Side-chain changes in a minibinder against a bacterial cupin

The target is a bacterial cupin type-2 domain-containing protein, possibly just one domain of it: MTTIPKIPRRIVTGHKNGKSVIAEDAIVNNVSEDFPGLVISDIWSTDSMPVDLEKETRIPNTAIPHTPVNGSYFRYVHIPPDKDLGIMPTSAGEPHPLMHQTQTLDYIIILSGEIYLILEEGETLLKAGDIVVQRGTNHAWSNRSDTPCIQLAILLDAKK

The starting design is a 90-residue minibinder: SDDKYARAAVKFFKGKVKVAKERGNEEDALRFIEKQLDLFRAAKGRPPDPEGFRRLRAALQRDASEEEALRLLKKLLGDYPDEPVFVMYV

Folding the sequences together gives this model.
């Protein structure tokens, strides 16, 4: 059994002469590491609902903070331990420095390792196989272990 | 509510620059901080503020007090409610 990779292989299906085919099969190349050590592989995005299967969607090589209007992002994230990101343990009553929110509905799956999901009220440890439905909430990810965590995320543009 | 997110960001920025100096990658840390602040400002419909960042950068490089760094950060953040500073994707 191989370990879950830092950057994944992506297969994209398509059509040739009306027949289903493999259109792409490669290691993802739309990868950002703007936060050193935190590696984000952008797998796919859409900019409409229903999705237009005839539209080829291009994800920019630079980070975009917003999911496309009426669209989605599909991401694969390598999250190293907090200590490797330069994050010190927080004191009681202090927010985690990476608290953030997006106006999206997020489906998040932990593929390997473990990580804390920190909310304004409460936190919980997640392990491989655990699933989160994140409903636009202010949160942070905190990897208090000694190993990286790999998570998948599908972010759907949302309204209040 | 007493600038809690901005204070958390200052502590993190100071720590990140300090560790980066020790590891010889200070410029990477400063570029990351600038990118985050540019993204925060863009989310509020504002262009980058390179002069404001230059002042914060200098304060971080000389390990200025948390209160001095906070003052400079708050100028970059503007007159917004105390809210998270970082722009993340998940």
């Amino acid at each position: 059994m191989t370990t879950i990779p830092k950057i994944p292989r992506r297969i994209v299906t398509g059509h040739k002469n009306g027949k289903s085919v493999i259109a792409e099969d490669a290691i993802v190349n739309n990868v950002s590491e703007d936060f050193p050590g935190l590696v984000i592989s952008d797998i796919w995005s859409t900019d409409s609902m229903p999705v237009d299967l005839e539209k080829e969607t291009r994800i920019p090589n630079t980070a975009i903070p917003h999911t496309p209007v009426n669209g989605s992002y599909f991401r694969y994230v390598h999250i190293p331990p907090d200590k490797d990101l330069g994050i010190m343990p927080t004191s009681a009553g202090e927010p985690h420095p990476l608290m953030h929110q997006t106006q999206t509905l997020d489906y998040i799956i932990i593929l390997s390792g473990e990580i804390y999901l920190i909310l304004e009220e409460g936190e919980t440890l997640l392990k491989a196989g655990d699933i989160v439905v994140q409903r636009g909430t202010n949160h942070a990810w905190s990897n208090r272990s000694d190993t990286p965590c790999i998570q998948l995320a599908i972010l759907l543009d949302a309204k209040k | 509510s007493d600038d809690k997110y901005a204070r958390a960001a200052v502590k993190f920025f100071k720590g990140k620059v300090k560790v980066a100096k020790e590891r010889g990658n200070e410029e990477d840390a400063l570029r990351f901080i600038e990118k985050q602040l540019d993204l925060f400002r863009a989310a509020k419909g504002r262009p980058p503020d390179p002069e404001g960042f230059r002042r914060l950068r200098a304060a971080l490089q000389r390990d200025a007090s948390e209160e001095e760094a906070l003052r400079l950060l708050k100028k970059l953040l503007g007159d917004y409610p105390d809210e998270p500073v970082f722009v993340m994707y998940v």

The site combines nonpolar target residues such as Phe35, Pro65, Pro97 and Leu98 with the acidic Asp34 and Glu94. The binder meets it with two helices and a C-terminal loop. All structures and binding outcomes here come from computer prediction, not measurement. Each mutant alters the binder and is compared with the incumbent, the best design so far.

Mutant 1. What does Lys11Leu do in the first helix? Prediction: it ranks lower than the starting design. Lys11 forms a salt bridge with target Glu94, which leucine hardly reaches, and binder Lys16 also loses contact with target Phe35. An uncharged side chain is probably a poor partner for this carboxylate.

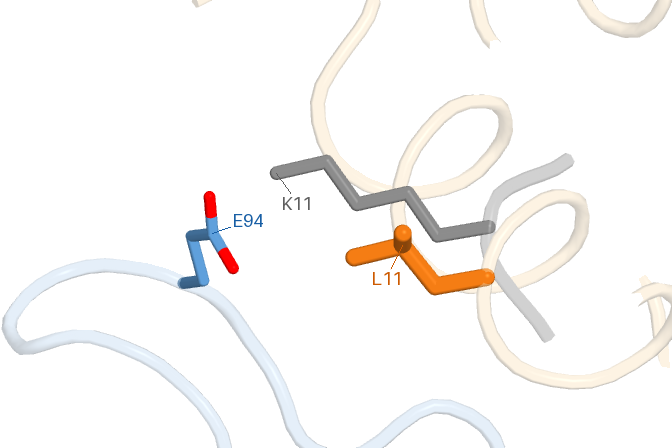
Lys11Leu beside target Glu94, with the old side chain gray, the new one orange and target residues blue. These views use one predicted model apiece and draw its polar contacts as dashes; a bond that most other predictions lack is treated as absent in the text.

Mutant 2. How does Gly15Asn/Asp28Gln fare, with one change in each interface helix? Prediction: it outperforms in silico and becomes the incumbent. Neither original residue has a lasting target contact. Asn15 now hydrogen-bonds to the backbone of target Gly86 and rests against target Met88, while Gln28 meets target Pro36. Both amides extend the interface, so either could be responsible.

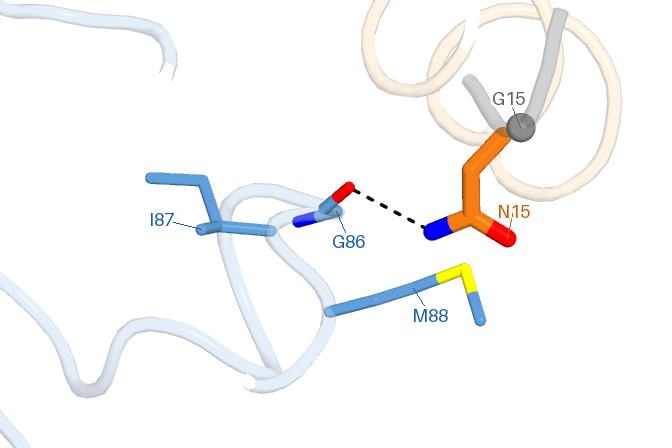
Gly15Asn with target Gly86, Ile87 and Met88.

Mutant 3. What follows from Asn15Lys/Leu39Phe, in the same two helices? Prediction: the pair diminishes binding. Lys15 still touches target Met88 but gives up the hydrogen bond to target Gly86. Phe39 reaches target Ala63 and Pro65, where leucine had no consistent partner. The lost bond may outweigh the added packing, though the two changes cannot be separated.

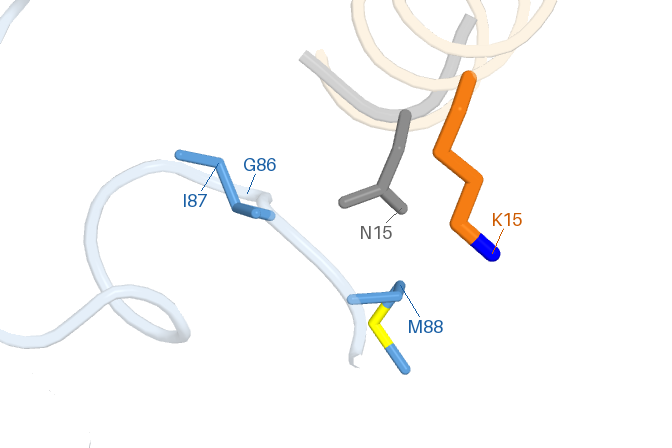
Asn15Lys with target Gly86, Ile87 and Met88.

Mutant 4. What about Gln28Tyr alone, in the second helix? Prediction: this mutant ranks lower. Glutamine and tyrosine both lie against target Pro36, so the contacts do not explain the difference. A flexible amide may simply fit here better than a rigid ring.

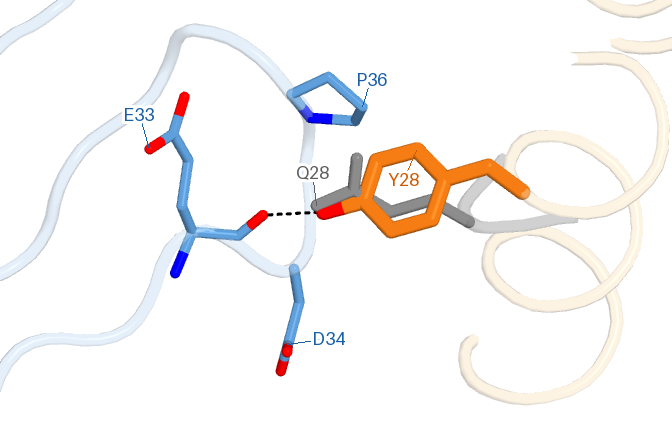
Gln28Tyr with target Glu33, Asp34 and Pro36.

Mutant 5. Where does Phe32Glu/Pro84Ala land, changing the second helix and the loop? Prediction: far below the incumbent. In the incumbent, Phe32 covers target Asp34, Phe35 and Pro36, and Pro84 touches target Met99. The mutant cannot be placed reliably on the target. Glutamate plausibly removes nonpolar packing and repels Asp34, but losing the rigid proline could also contribute.

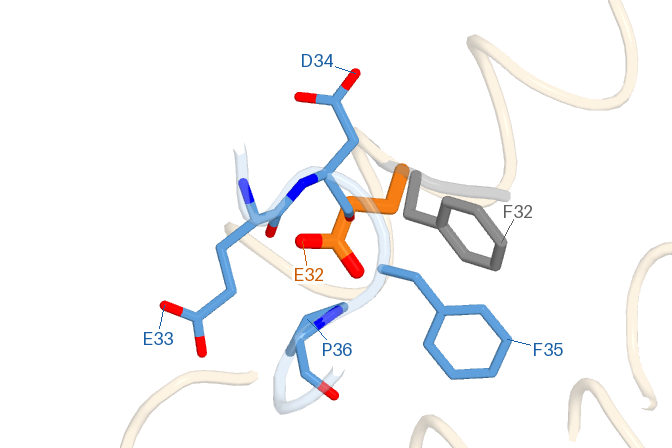
Phe32Glu, laid onto the earlier design's pose, with target Glu33, Asp34, Phe35 and Pro36.

Mutant 6. What happens when the loop receives Phe86Pro/Met88Arg/Tyr89Phe? Prediction: the combination is severely damaging. Beforehand, Phe86 sits on target Pro97 and Leu98, and binder Met88 on target Phe35 and His100. Tyr89 lies against target Ile40 and Pro65, with its backbone hydrogen-bonded to target Arg75. No dependable binding arrangement emerges afterward, and this mutant alone cannot assign the blame.

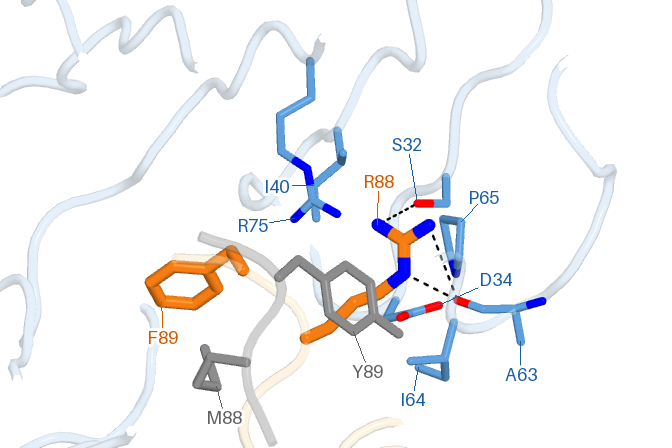
Tyr89Phe and Met88Arg, with target residues including Asp34, Ile40, Pro65 and Arg75.

Mutant 7. How does the loop respond to Pro84Phe? Prediction: the mutant underperforms in silico. Proline nestles against target Met99, which the larger ring only grazes. Farther along, binder Met88 loses target His100, and the Tyr89 backbone trades its bond to target Arg75 for one to His100. Proline may help set the loop's path.

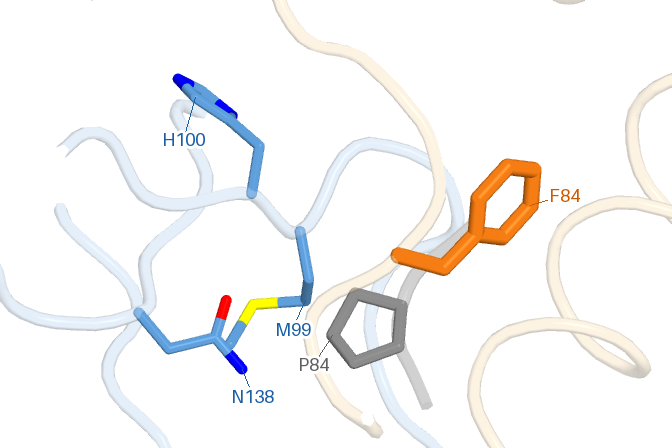
Pro84Phe with target Met99, His100 and Asn138.

Mutant 8. What does Phe86Pro do by itself? Prediction: it sharply diminishes binding. Phenylalanine packs against target Pro97 and Leu98, whereas the proline version yields no trustworthy complex. This change alone would suffice to sink mutant 6. Proline is nonpolar too, so its short reach or constrained backbone is the likely problem.

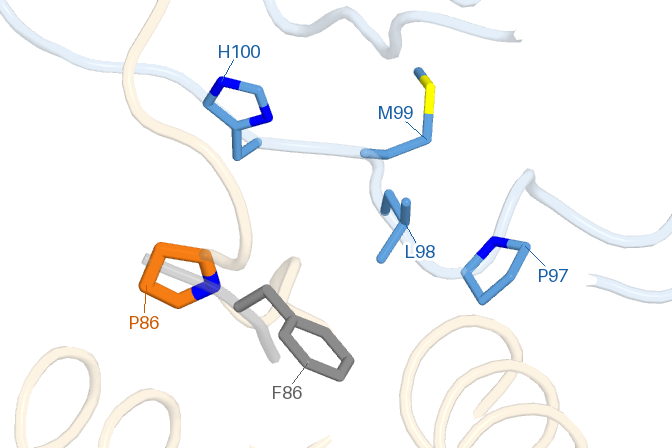
Phe86Pro with target Pro97, Leu98, Met99 and His100.

Mutant 9. And Phe86Arg, at the same position? Prediction: it ranks lower, though less drastically than proline. Arginine leaves target Pro97 and Leu98 and merely brushes target Gln101 and Thr102. Binder Phe12 and Met88 both lose target Phe35 as well. A charged side chain seems ill suited to this nonpolar patch.

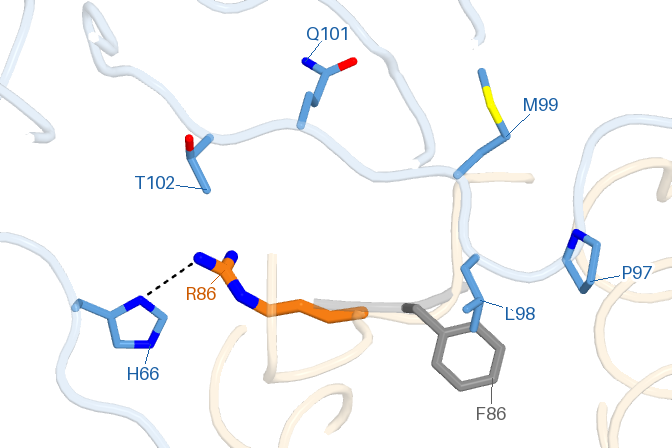
Phe86Arg with target residues including Pro97, Leu98, Gln101 and Thr102.

Mutant 10. Back in the first helix, what is the effect of Lys16Leu? Prediction: it boosts binding greatly, making this the incumbent. Lysine touches target Pro36 and hydrogen-bonds to the backbone of target Leu85. Leucine instead packs against target Phe35 and Leu85. Nearby, binder Ala20 gains Phe35, and Phe12 gains Leu85 while losing Phe35 and Gly86 of the target. Burying a nonpolar side chain here is apparently worth more than the hydrogen bond.

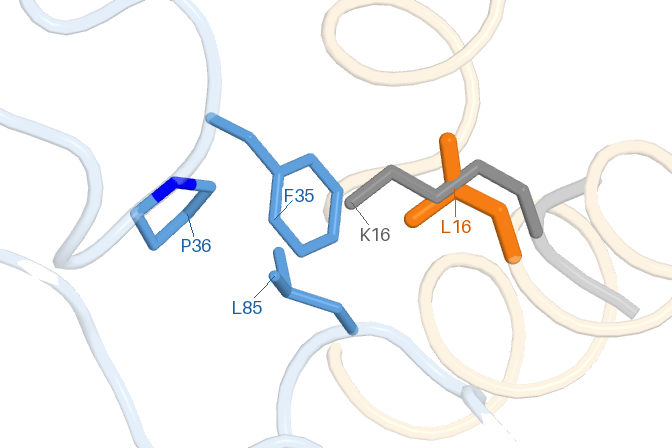
Lys16Leu with target Phe35, Pro36 and Leu85.

Mutant 11. How does Phe12Tyr/Arg62Ser compare, altering the first and third helices? Prediction: it is tolerated, ranking about level, so the incumbent stays. Tyr12 retains the ring's contacts with target Ile87, Pro97 and Leu98 and adds a hydrogen bond to the backbone of target Leu85. Position 62 has no regular target contact either way. The new bond may only repay the cost of taking a hydroxyl out of water.

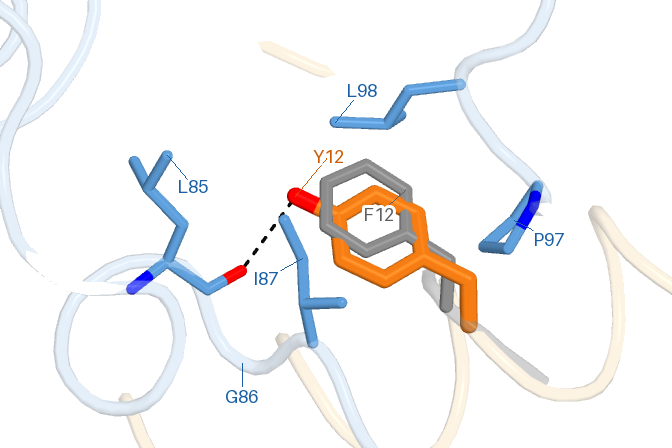
Phe12Tyr with target Leu85, Gly86, Ile87, Pro97 and Leu98.

Mutant 12. What comes of Ala20Leu/Phe32Leu, in the first and second helices? Prediction: the ranking hardly moves, and the incumbent stays. Position 20 shifts from target Phe35 to Pro36. Leu32 keeps target Asp34 but exchanges target Leu38 for Phe35, which binder Leu16 no longer touches. The nonpolar contacts seem to be redistributed, suggesting that position 32 need not be aromatic.

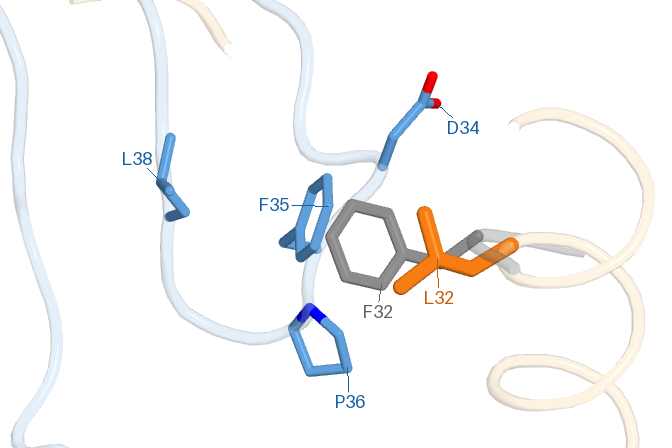
Phe32Leu with target Asp34, Phe35, Pro36 and Leu38.

Mutant 13. Where does Val19Ile/Gln28Phe/Phe86Arg rank, spanning both interface helices and the loop? Prediction: much lower. Ile19 touches target Gly86 as valine does. Phe28 preserves packing on target Asp34, Phe35 and Pro36 but cannot make glutamine's hydrogen bond to the backbone of target Glu33. Arg86 abandons target Leu98. The losses may add up, since a ring at 28 and arginine at 86 each underperform alone in an earlier incumbent.

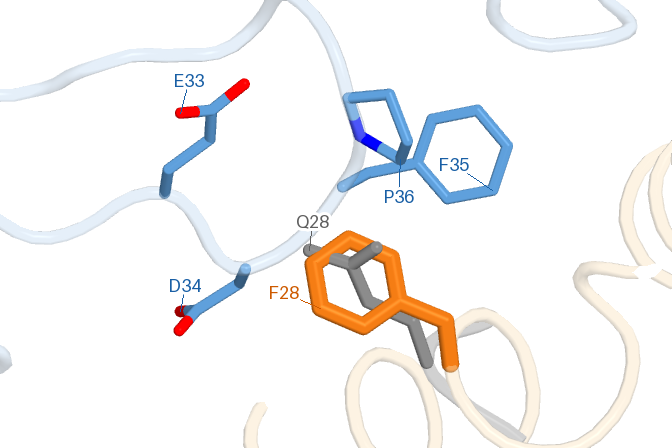
Gln28Phe with target Glu33, Asp34, Phe35 and Pro36.

Mutant 14. What does Ala43Gln/Asp82Gly/Phe86Ile bring to the second helix and loop? Prediction: the set is advantageous and becomes the incumbent. Gln43 packs against and hydrogen-bonds to target His66, a partner alanine lacks. Position 82 remains without a stable contact, and Ile86 keeps target Leu98. Binder Val87, Met88 and Tyr89 gain target His100, Leu38 and Asp34, respectively. The new bond and a better-seated loop are both plausible causes.

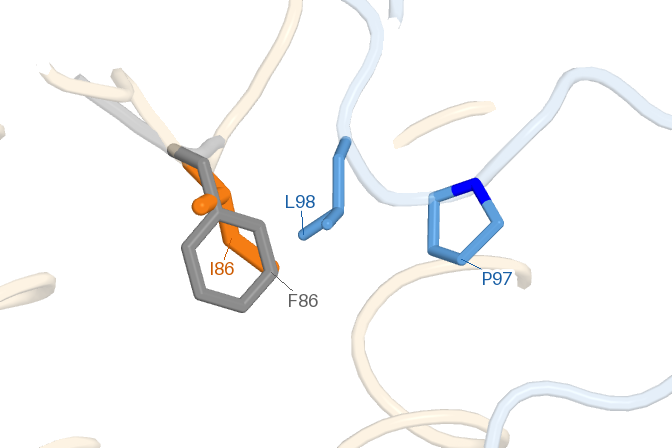
Phe86Ile with target Pro97 and Leu98.

Mutant 15. How does the first helix take Ala8Phe/Leu16Ile/Arg23Val? Prediction: the mutant underperforms by a wide margin. Ala8 touches target Pro97, whereas Phe8 meets target Pro95, which binder Lys4 loses. Ile16 retains target Phe35 and Leu85, but Val23 forfeits arginine's salt bridge with target Asp84. Crowding at 8 and the missing charge are suspects, although no change is isolated.

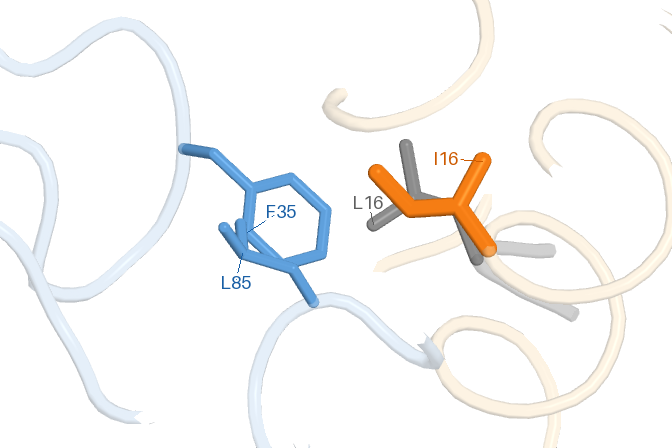
Leu16Ile with target Phe35 and Leu85.

Mutant 16. What is the result of Ile86Phe/Tyr89Phe in the loop? Prediction: it ranks lower. Phe86 keeps target Leu98 and adds target His100. Tyr89 hydrogen-bonds to target Asp34 and, through its backbone, to target Arg75, while also packing on target Ile40, Ala63, Ile64 and Pro65. Phe89 keeps only a glancing contact with Arg75. The hydroxyl probably helps hold the ring in place, though the reversion at 86 may share the blame.

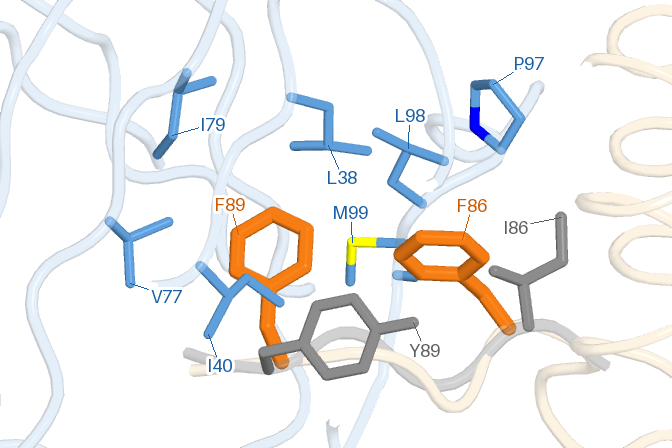
Tyr89Phe and Ile86Phe, with target residues including Leu38, Ile40, Pro97 and Leu98.

Mutant 14 is the best design overall, ranking far higher than the start with a confidently predicted interface. It carries Gly15Asn/Lys16Leu/Asp28Gln/Ala43Gln/Asp82Gly/Phe86Ile: SDDKYARAAVKFFKNLVKVAKERGNEEQALRFIEKQLDLFRAQKGRPPDPEGFRRLRAALQRDASEEEALRLLKKLLGDYPGEPVIVMYV

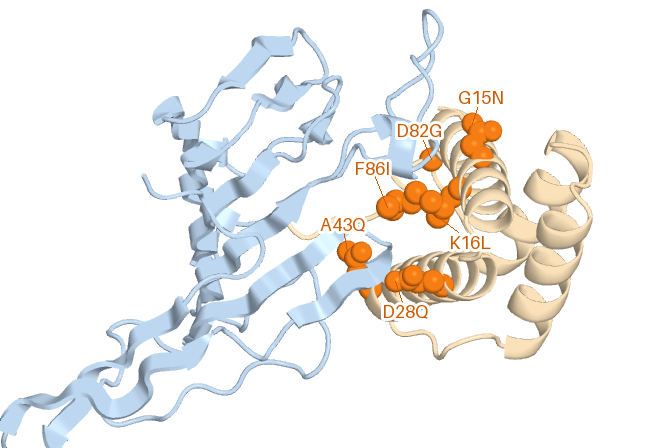
The final complex, with the target pale blue, the binder pale orange and side chains that differ from the start as orange spheres.

What does this target want from a binder? The predictions favor nonpolar side chains on its nonpolar patches. The clearest case is leucine at binder position 16, against target Phe35 and Leu85. They also favor an aromatic ring at 12 and isoleucine or phenylalanine at 86, both on target Leu98, along with a sizeable nonpolar residue at 32. In the loop, they support keeping Pro84 and the extensively engaged Tyr89.

Around this core, the preferred designs pair binder Lys11 and Arg23 with target Glu94 and Asp84. They place amides at 15, 28 and 43, bonding to target Gly86, Glu33 and His66, although those gains come from combined changes.

The predictions argue against proline or arginine at 86, rings at 28 or 84, and leucine at 11. With less certainty, since these appear only in combinations, they discourage glutamate at 32, bulk at 8, lysine at 15, and removing the charge at 23 or the hydroxyl at 89.